The target is a putative nickel-responsive regulator from Candidatus Woesearchaeota, or possibly one domain of it. The site is a largely helical surface that mixes hydrophobic side chains with charged and polar ones, and the binder is a nanobody. Everything said here about binding, structures and outcomes alike, is computed rather than measured.

Target sequence: MEKITRKSIAFGKKELPQFDRMIAKRGYKNRSEAVRDLVRDSLVKEKTEDPKSKMMATLTIVYNHHDHDVQHNLTHIQHHHPGLIISAMHTHMNKDDCMEVIVLRGKVRDIKSLGEMMIAAKGVRHGKLVLTGN

Starting nanobody: QVQLVESGGGVVQAGGSLRLSCAASGSNFDDKSMAWYRQAPGNVRRLVAAISSSPGLTNYEDSVRGRFTISRDNAENTVSLQMNSLKPEDTAIYYCNVLSPEYSRDQTGDSWGQGTQVTVSS

Modelled complex:
């Protein structure tokens, strides 16, 4: 359980009704819950800009499994960067295409480098890297 | 912003070798994955080889795997492509550039250098 500190925040008169409508639409119970999430998201974003920070991430790729580059890169990473790939989930989408969800932990530089290289591999139709804390 | 200058191209016989060099200037070279691309006459520019900002991760197009070696020197801000066992099919203008982290296949809008011509004769 994290300790909480309480502080007041001032809003612009025109902005507050817009903010209240947005947070209600998103399902927040109150302003404090919403502001805490915004702060947390901003702090995570700041951390993703430091290449030495340690983070976790998911890399989702959709690729043609007849192209060998994806598997070659995964094998190479597992052999030469132990601990960077935590797990991988492989799913057949159709006869030609697979989806892979790869969970990563390590330095932001290593995670981003892996994501860039995997998404650029021959046969990858698209992919997305999502960085998160811890 | 990274500014890039390619060099090292030339005319060589099939089976020969060339080493291309890419001098990079600008901030954050060490944090960027780098790549070599090539464009043959009448074709689109295609990825040939890429090297990650972290050590040890490289990627090659199948047609060059085992013949080409990409490397980088962060102290000199350079990326190199050693090309061995060259074939006439390798004839193209070669370019280097940054490999974008959220990149689809759309290369338009990126800044490109003049490139360096590689011509492999039979």
């Amino acid at each position: 359980m994290e300790k909480i500190t309480r502080k007041s925040i001032a809003f612009g008169k025109k902005e507050l009704p817009q903010f209240d409508r947005m947070i209600a639409k998103r399902g927040y119970k109150n302003r404090s819950e919403a502001v805490r999430d915004l702060v947390r998201d901003s702090l995570v974003k700041e951390k993703t800009e430091d290449p030495k920070s340690k983070m976790m991430a998911t890399l989702t790729i959709v690729y043609n499994h007849h192209d060998h580059d994806v598997q070659h890169n995964l094998t190479h990473i597992q052999h030469h960067h132990p601990g960077l790939i935590i797990s991988a989930m492989h799913t057949h989408m159709n006869k030609d295409d697979c989806m892979e969800v790869i969970v990563l932990r390590g330095k932001v530089r290593d995670i981003k480098s892996l994501g860039e290289m995997m998404i650029a591999a021959k046969g990858v139709r698209h992919g997305k890297l999502v960085l998160t804390g811890n | 912003q990274v500014q890039l200058v390619e060099s090292g191209g030339g005319v060589v016989q099939a089976g020969g070798s060339l080493r291309l060099s890419c001098a990079a200037s600008g901030s954050n070279f060490d944090d960027k994955s780098m790549a070599w691309y090539r464009q043959a006459p009448g074709n689109v520019r295609r990825l040939v080889a890429a090297i990650s900002s972290s050590p040890g991760l490289t990627n090659y197009e199948d047609s060059v795997r085992g013949r080409f070696t990409i490397s980088r020197d962060n102290a000199e801000n350079t990326v190199s492509l050693q090309m061995n066992s060259l074939k006439p099919e390798d004839t193209a203008i070669y370019y280097c550039n940054v490999l974008s982290p959220e990149y689809s296949r759309d290369q338009t809008g990126d800044s490109w250098g003049q490139g360096t011509q590689v011509t492999v004769s039979s």

Numbering runs sequentially along each chain, not by an antibody scheme. Every swap is in the nanobody, and the residues it touches are the target's unless stated otherwise. Each design is made from the baseline, the best design so far, and its swaps are kept only if it is predicted to do better.

## Design 1: positions 57 and 105

We change leucine 57 to tryptophan and arginine 105 to tryptophan. Leu57, in the CDR2 loop, rests against Ile77, Leu114 and Met117; Arg105, in CDR3, hydrogen-bonds to the Val124 backbone. Modelling the pair suggests poorer binding. No reliable binding arrangement emerges, and either crowding or the lost bond could be responsible.

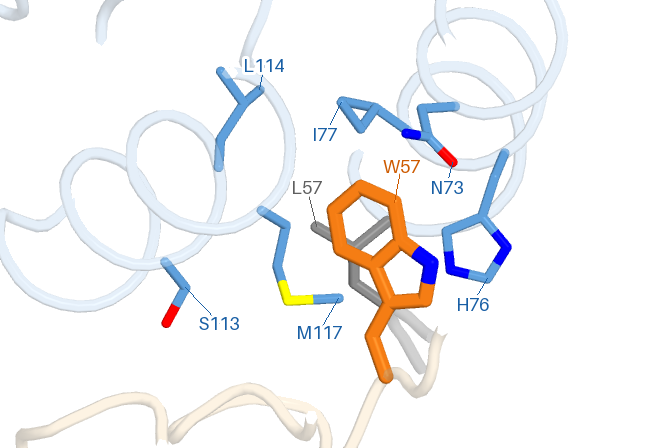
Leucine 57 to tryptophan near Ile77, Leu114 and Met117, with the old side chain gray, the new one orange and target residues blue. Here and below, any dashes link polar atoms that lie close in one sampled model; only those that persist from model to model count as bonds in the text.

## Design 2: positions 54 and 56

Two CDR2 swaps take serine 54 to arginine and glycine 56 to leucine. Ser54 hydrogen-bonds to Asp110, and backbone bonds link position 54 to Ser113 and position 56 to His76. Predicted affinity holds about steady. Arg54 keeps the Ser113 bond but leaves Asp110 for the like-charged Arg109, while Leu56 only grazes His76. New packing, including the binder's Pro55 against Asp110, may offset the lost bonds.

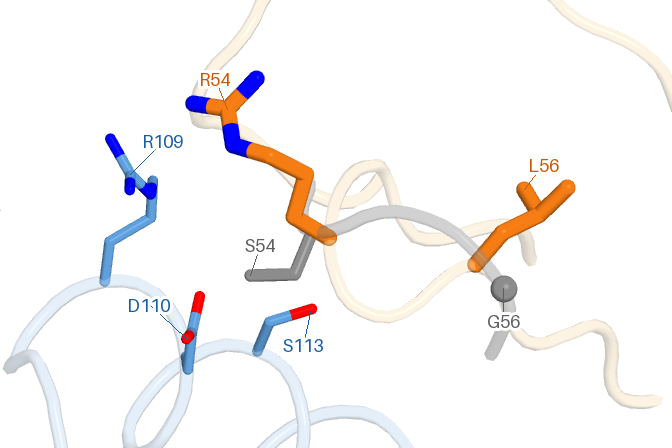
Serine 54 to arginine and glycine 56 to leucine, with Arg109, Asp110 and Ser113.

## Design 3: positions 53 and 99

Next come serine 53 to threonine and leucine 99 to arginine. Ser53 (CDR2) touches Arg109 and hydrogen-bonds to Ser113; Leu99 (CDR3) lies against Glu116 and Ala120. The consequence for complex formation is a predicted loss. The nanobody cannot be placed reliably, so we cannot tell which swap costs more.

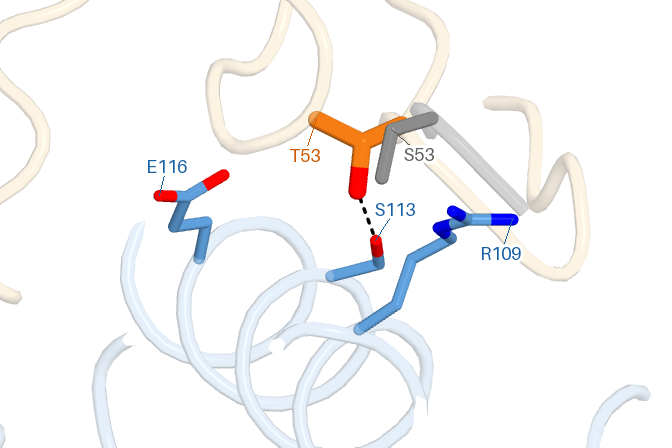
Serine 53 to threonine, with Arg109, Ser113 and Glu116.

## Design 4: position 52

We change serine 52 to valine, where CDR2 meets Met117. The calculation suggests weaker binding, with no dependable model of the complex. Valine would seem to suit methionine, but its branched side chain may not fit here.

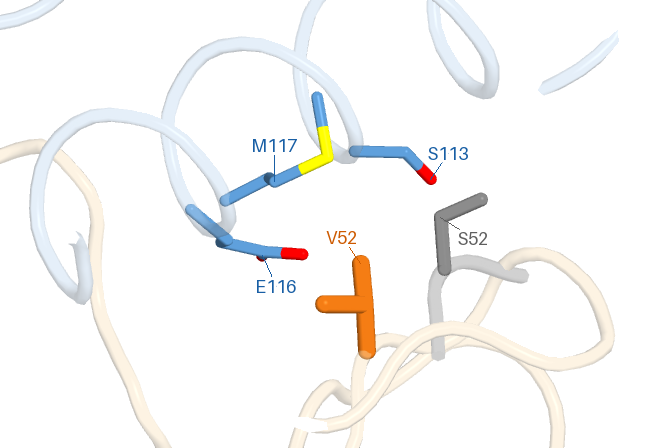
Serine 52 to valine, with Ser113, Glu116 and Met117.

## Design 5: positions 33 and 54

This design combines serine 33 to tyrosine with serine 54 to arginine. Ser33, in CDR1, hydrogen-bonds to Glu116, and Ser54 to Asp110. Expected affinity falls, and the binding geometry is uncertain. Since Arg54 is tolerated in design 2, suspicion rests on the bulky tyrosine, though it is not tested alone.

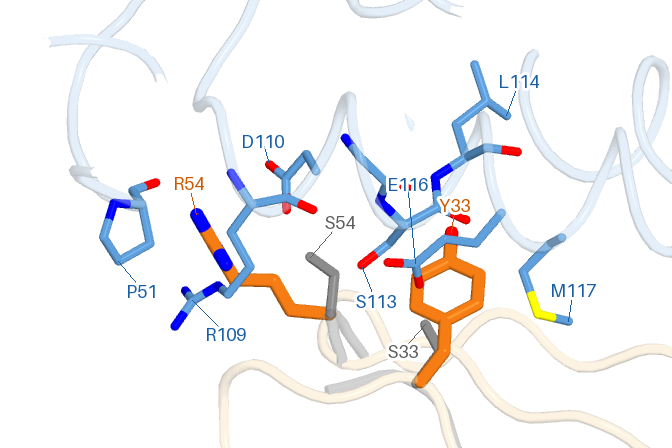
Serine 33 to tyrosine and serine 54 to arginine, laid onto the baseline's pose near Arg109, Asp110 and Glu116.

## Design 6: position 50

Alanine 50 to tyrosine replaces a CDR2 methyl group that touches Met117. For the complex, this means a predicted loss. No convincing arrangement appears, plausibly because a ring needs far more room than a methyl.

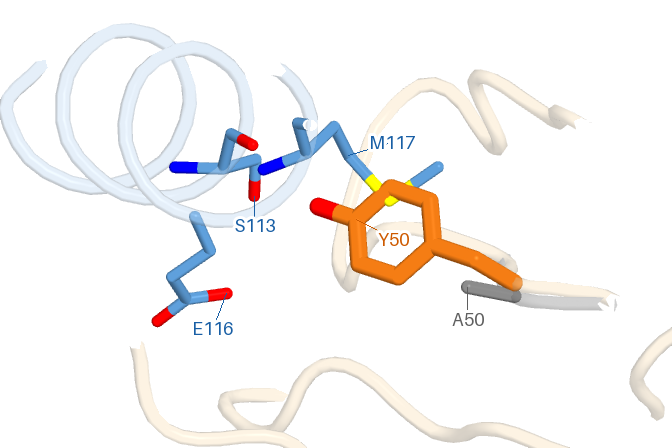
Alanine 50 to tyrosine, laid onto the baseline's pose near Glu116 and Met117.

## Design 7: position 99

Leucine 99 to tyrosine alters the contact with Glu116 and Ala120. The computation points to poorer binding and leaves the placement unresolved. Like arginine earlier, tyrosine is longer and more polar than leucine, and may fit this spot badly.

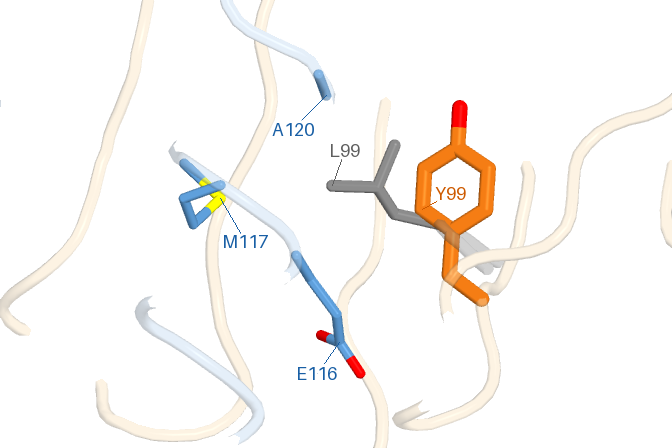
Leucine 99 to tyrosine, laid onto the baseline's pose near Glu116 and Ala120.

## Design 8: positions 33 and 58

We pair serine 33 to arginine with threonine 58 to histidine. Ser33 bonds to Glu116, while Thr58, in CDR2, only brushes Asn73 and Met117. Predicted affinity drops, and no trustworthy complex is modelled. Arginine could in principle pair with Glu116 but may be too large; the histidine could also be at fault.

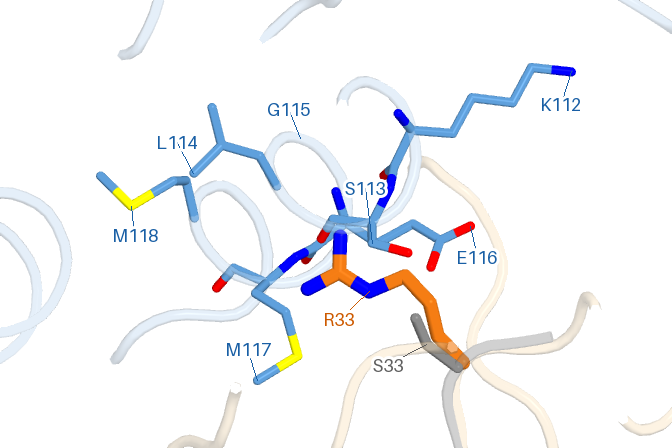
Serine 33 to arginine, laid onto the baseline's pose near Ser113, Glu116 and Met117.

## Design 9: position 57

Leucine 57 to threonine puts a smaller, polar residue against Ile77, Leu114 and Met117. The result is a predicted loss, without a settled binding arrangement. Threonine probably covers this hydrophobic patch less well.

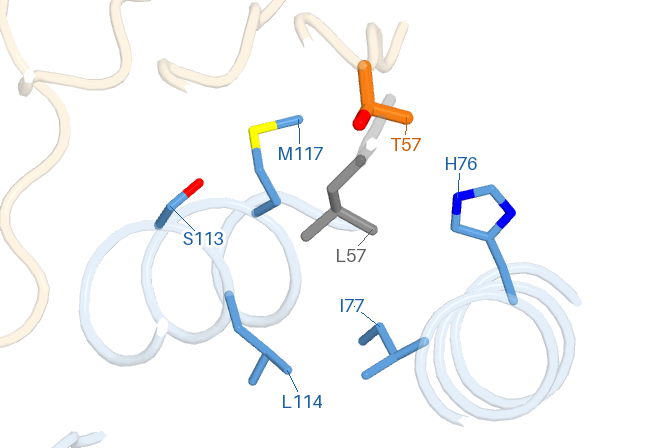
Leucine 57 to threonine, with Ile77, Leu114 and Met117.

## Design 10: positions 50 and 57

We change alanine 50 to glycine and leucine 57 to tyrosine. Both original residues touch Met117, and Leu57 also reaches Ile77 and Leu114. Modelling suggests weaker binding and gives no reliable geometry. Either the missing methyl or the added ring could spoil the fit around Met117.

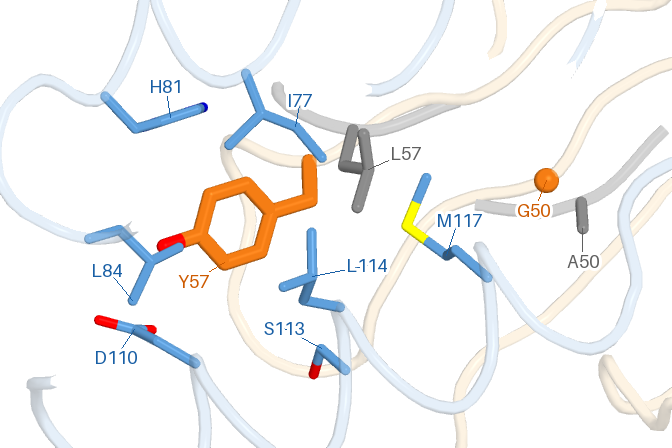
Alanine 50 to glycine and leucine 57 to tyrosine, with Ile77, Leu114 and Met117.

## Design 11: positions 54 and 58

Serine 54 to arginine now accompanies threonine 58 to glutamine. Ser54 bonds to Asp110 and Ser113; Thr58 skims Asn73 and Met117. Computed affinity stays about level. Arg54 forms a salt bridge with Asp110 but remains near Arg109, so attraction and repulsion may cancel. Gln58 hardly reaches Met117, and new contacts elsewhere, including the binder's Leu57 and Asn59 with Asn73, bring no net benefit.

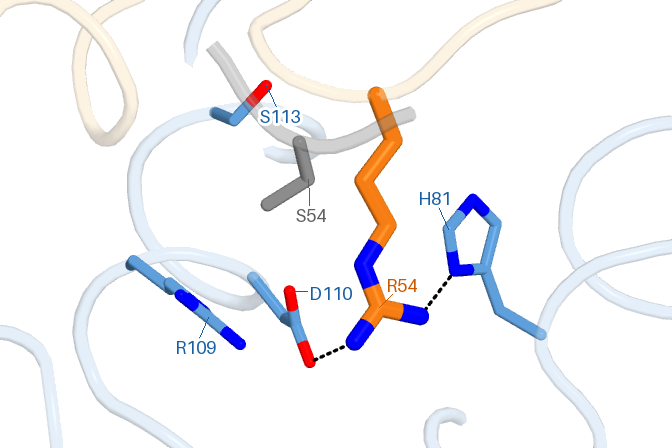
Serine 54 to arginine, with Arg109, Asp110 and Ser113.

## Design 12: position 57

Leucine 57 to isoleucine offers Ile77, Leu114 and Met117 an isomer of the same size. The outcome is a predicted loss, with the nanobody's position left uncertain. Hydrophobicity hardly changes, so shape probably matters: isoleucine branches closer to the backbone.

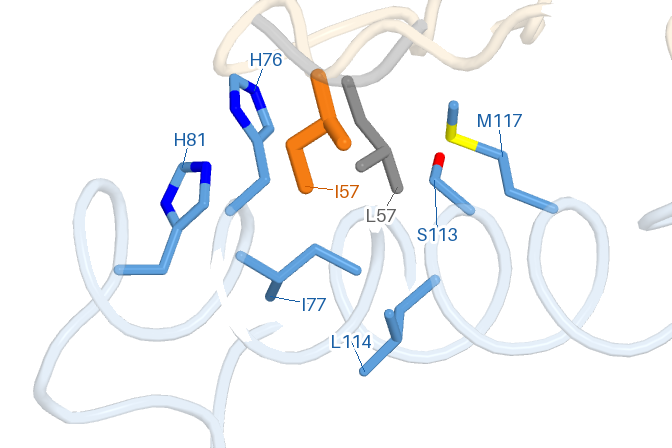
Leucine 57 to isoleucine, with Ile77, Leu114 and Met117.

## Design 13: position 52

Serine 52 to asparagine keeps a polar residue beside Met117. The calculation indicates poorer binding and finds no credible arrangement. Asparagine and valine differ in polarity but are both larger than serine, which suggests limited space.

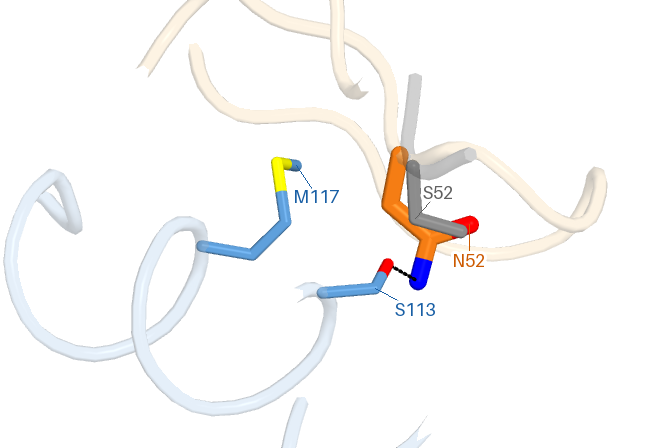
Serine 52 to asparagine, with Ser113 and Met117.

## Design 14: position 57

Leucine 57 to valine shortens the side chain facing Ile77, Leu114 and Met117. Predicted affinity falls, and the modelled complex is unreliable. Taken with threonine and isoleucine, this suggests that the patch needs leucine's particular reach and branching.

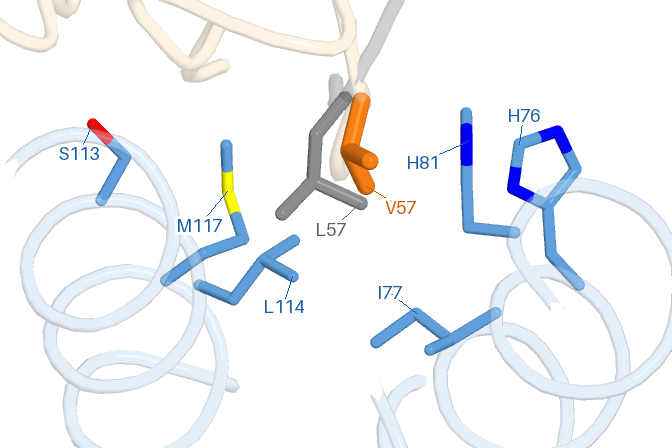
Leucine 57 to valine, with Ile77, Leu114 and Met117.

## Design 15: positions 53 and 100

We change serine 53 to alanine and serine 100 to phenylalanine. Ser53 touches Arg109 and bonds to Ser113; Ser100, in CDR3, just grazes Glu116. The effect on complex formation is a large predicted gain, and this becomes the baseline.

Phe100 lies against Glu116 and Ala120, while Ala53 only brushes Ser113. The binder's Ser33 trades Glu116 for the Ser113 backbone, and its Ser54 adds a hydrogen bond to Ser113 and contact with Leu114. The ring may cover unused surface, and alanine may let CDR2 settle differently, but neither swap can be credited alone.

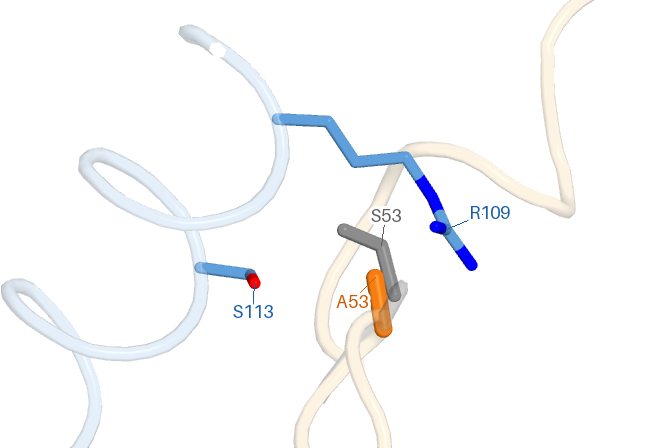
Serine 53 to alanine, with Arg109 and Ser113.

## Design 16: position 55

Proline 55 to leucine changes a CDR2 residue linked to His81 by a backbone hydrogen bond. Modelling suggests better binding, so this swap joins the baseline.

Leu55 makes backbone bonds to His76 and His81 and nestles among Ile77, His81, Leu84, Asp110, Ser113 and Leu114. It probably fills a partly hydrophobic hollow that proline cannot reach, and unlike proline it has a backbone NH to donate. The binder's Ser33 returns to Glu116, and its Ser54 shifts its packing from Asp110 and Leu114 to Arg109.

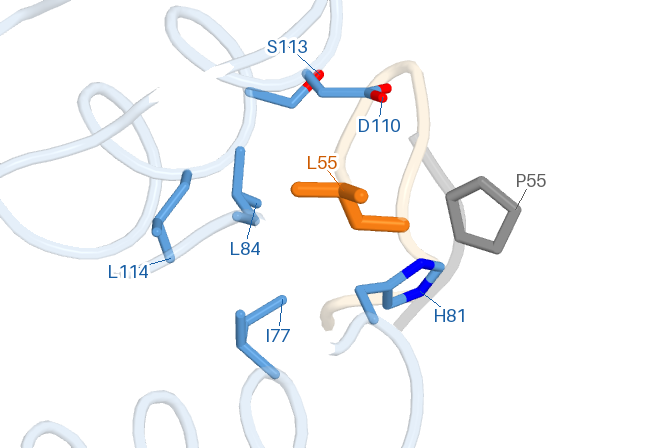
Proline 55 to leucine, with Ile77, His81, Leu84 and Leu114.

## Design 17: position 102

Glutamate 102 to aspartate shortens a CDR3 residue in marginal contact with Ile119 and Gly127. Expected affinity is essentially unchanged, and the baseline stands. Asp102 has no lasting contact with the target, so the original one probably contributes little.

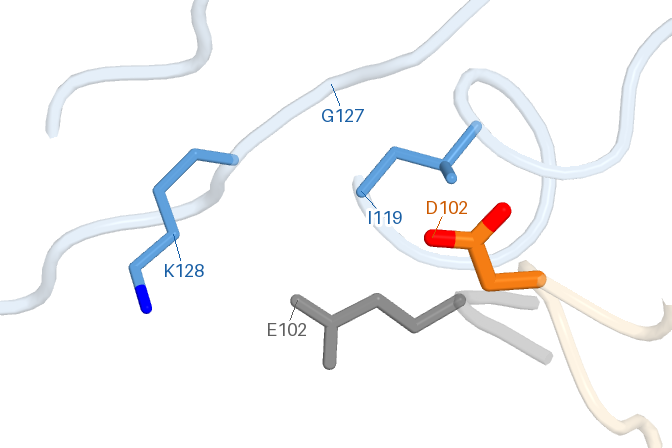
Glutamate 102 to aspartate, with Ile119, Gly127 and Lys128.

## What the target wants

The best overall is design 16, carrying Ala53, Leu55 and Phe100. It is predicted to bind far better than the start, although confidence in its modelled interface is moderate.

Final nanobody: QVQLVESGGGVVQAGGSLRLSCAASGSNFDDKSMAWYRQAPGNVRRLVAAISASLGLTNYEDSVRGRFTISRDNAENTVSLQMNSLKPEDTAIYYCNVLFPEYSRDQTGDSWGQGTQVTVSS

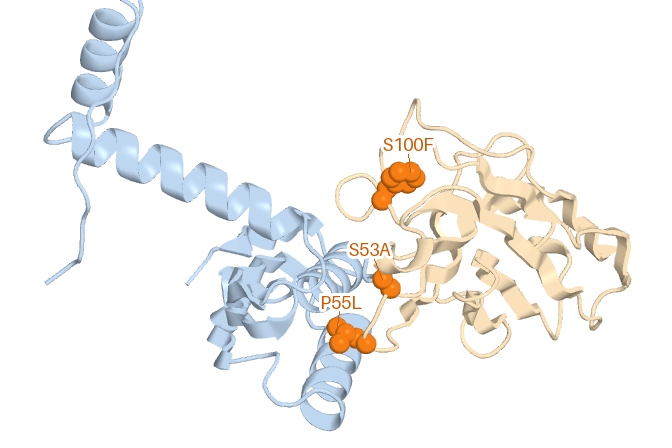
The final complex, with the target pale blue, the binder pale orange and side chains that differ from the start as orange spheres.

The predictions favor leucines at binder positions 55 and 57, covering the target's Ile77, Leu84, Leu114 and Met117, and at 99, against Glu116 and Ala120. They favor small residues at 50 and 52 beside Met117, and serine at 33 for Glu116. Ala53 and Phe100 are best kept together, since their effects are not separated and the ring's contacts are not evident in the final model.

Polar contacts surround this core: the binder's Ser54 bonds to Asp110 and Ser113, and its Asp31, Asp62 and Arg65 form salt bridges with the target's Arg109, Lys122 and Asp69, respectively. Those bridges are not tested by swaps.

The predictions argue against replacing Leu57, even with a close relative, and against enlarging positions 50, 52 and 99, and probably 33. Arginine at 54 and aspartate at 102 appear tolerated but offer no clear advantage.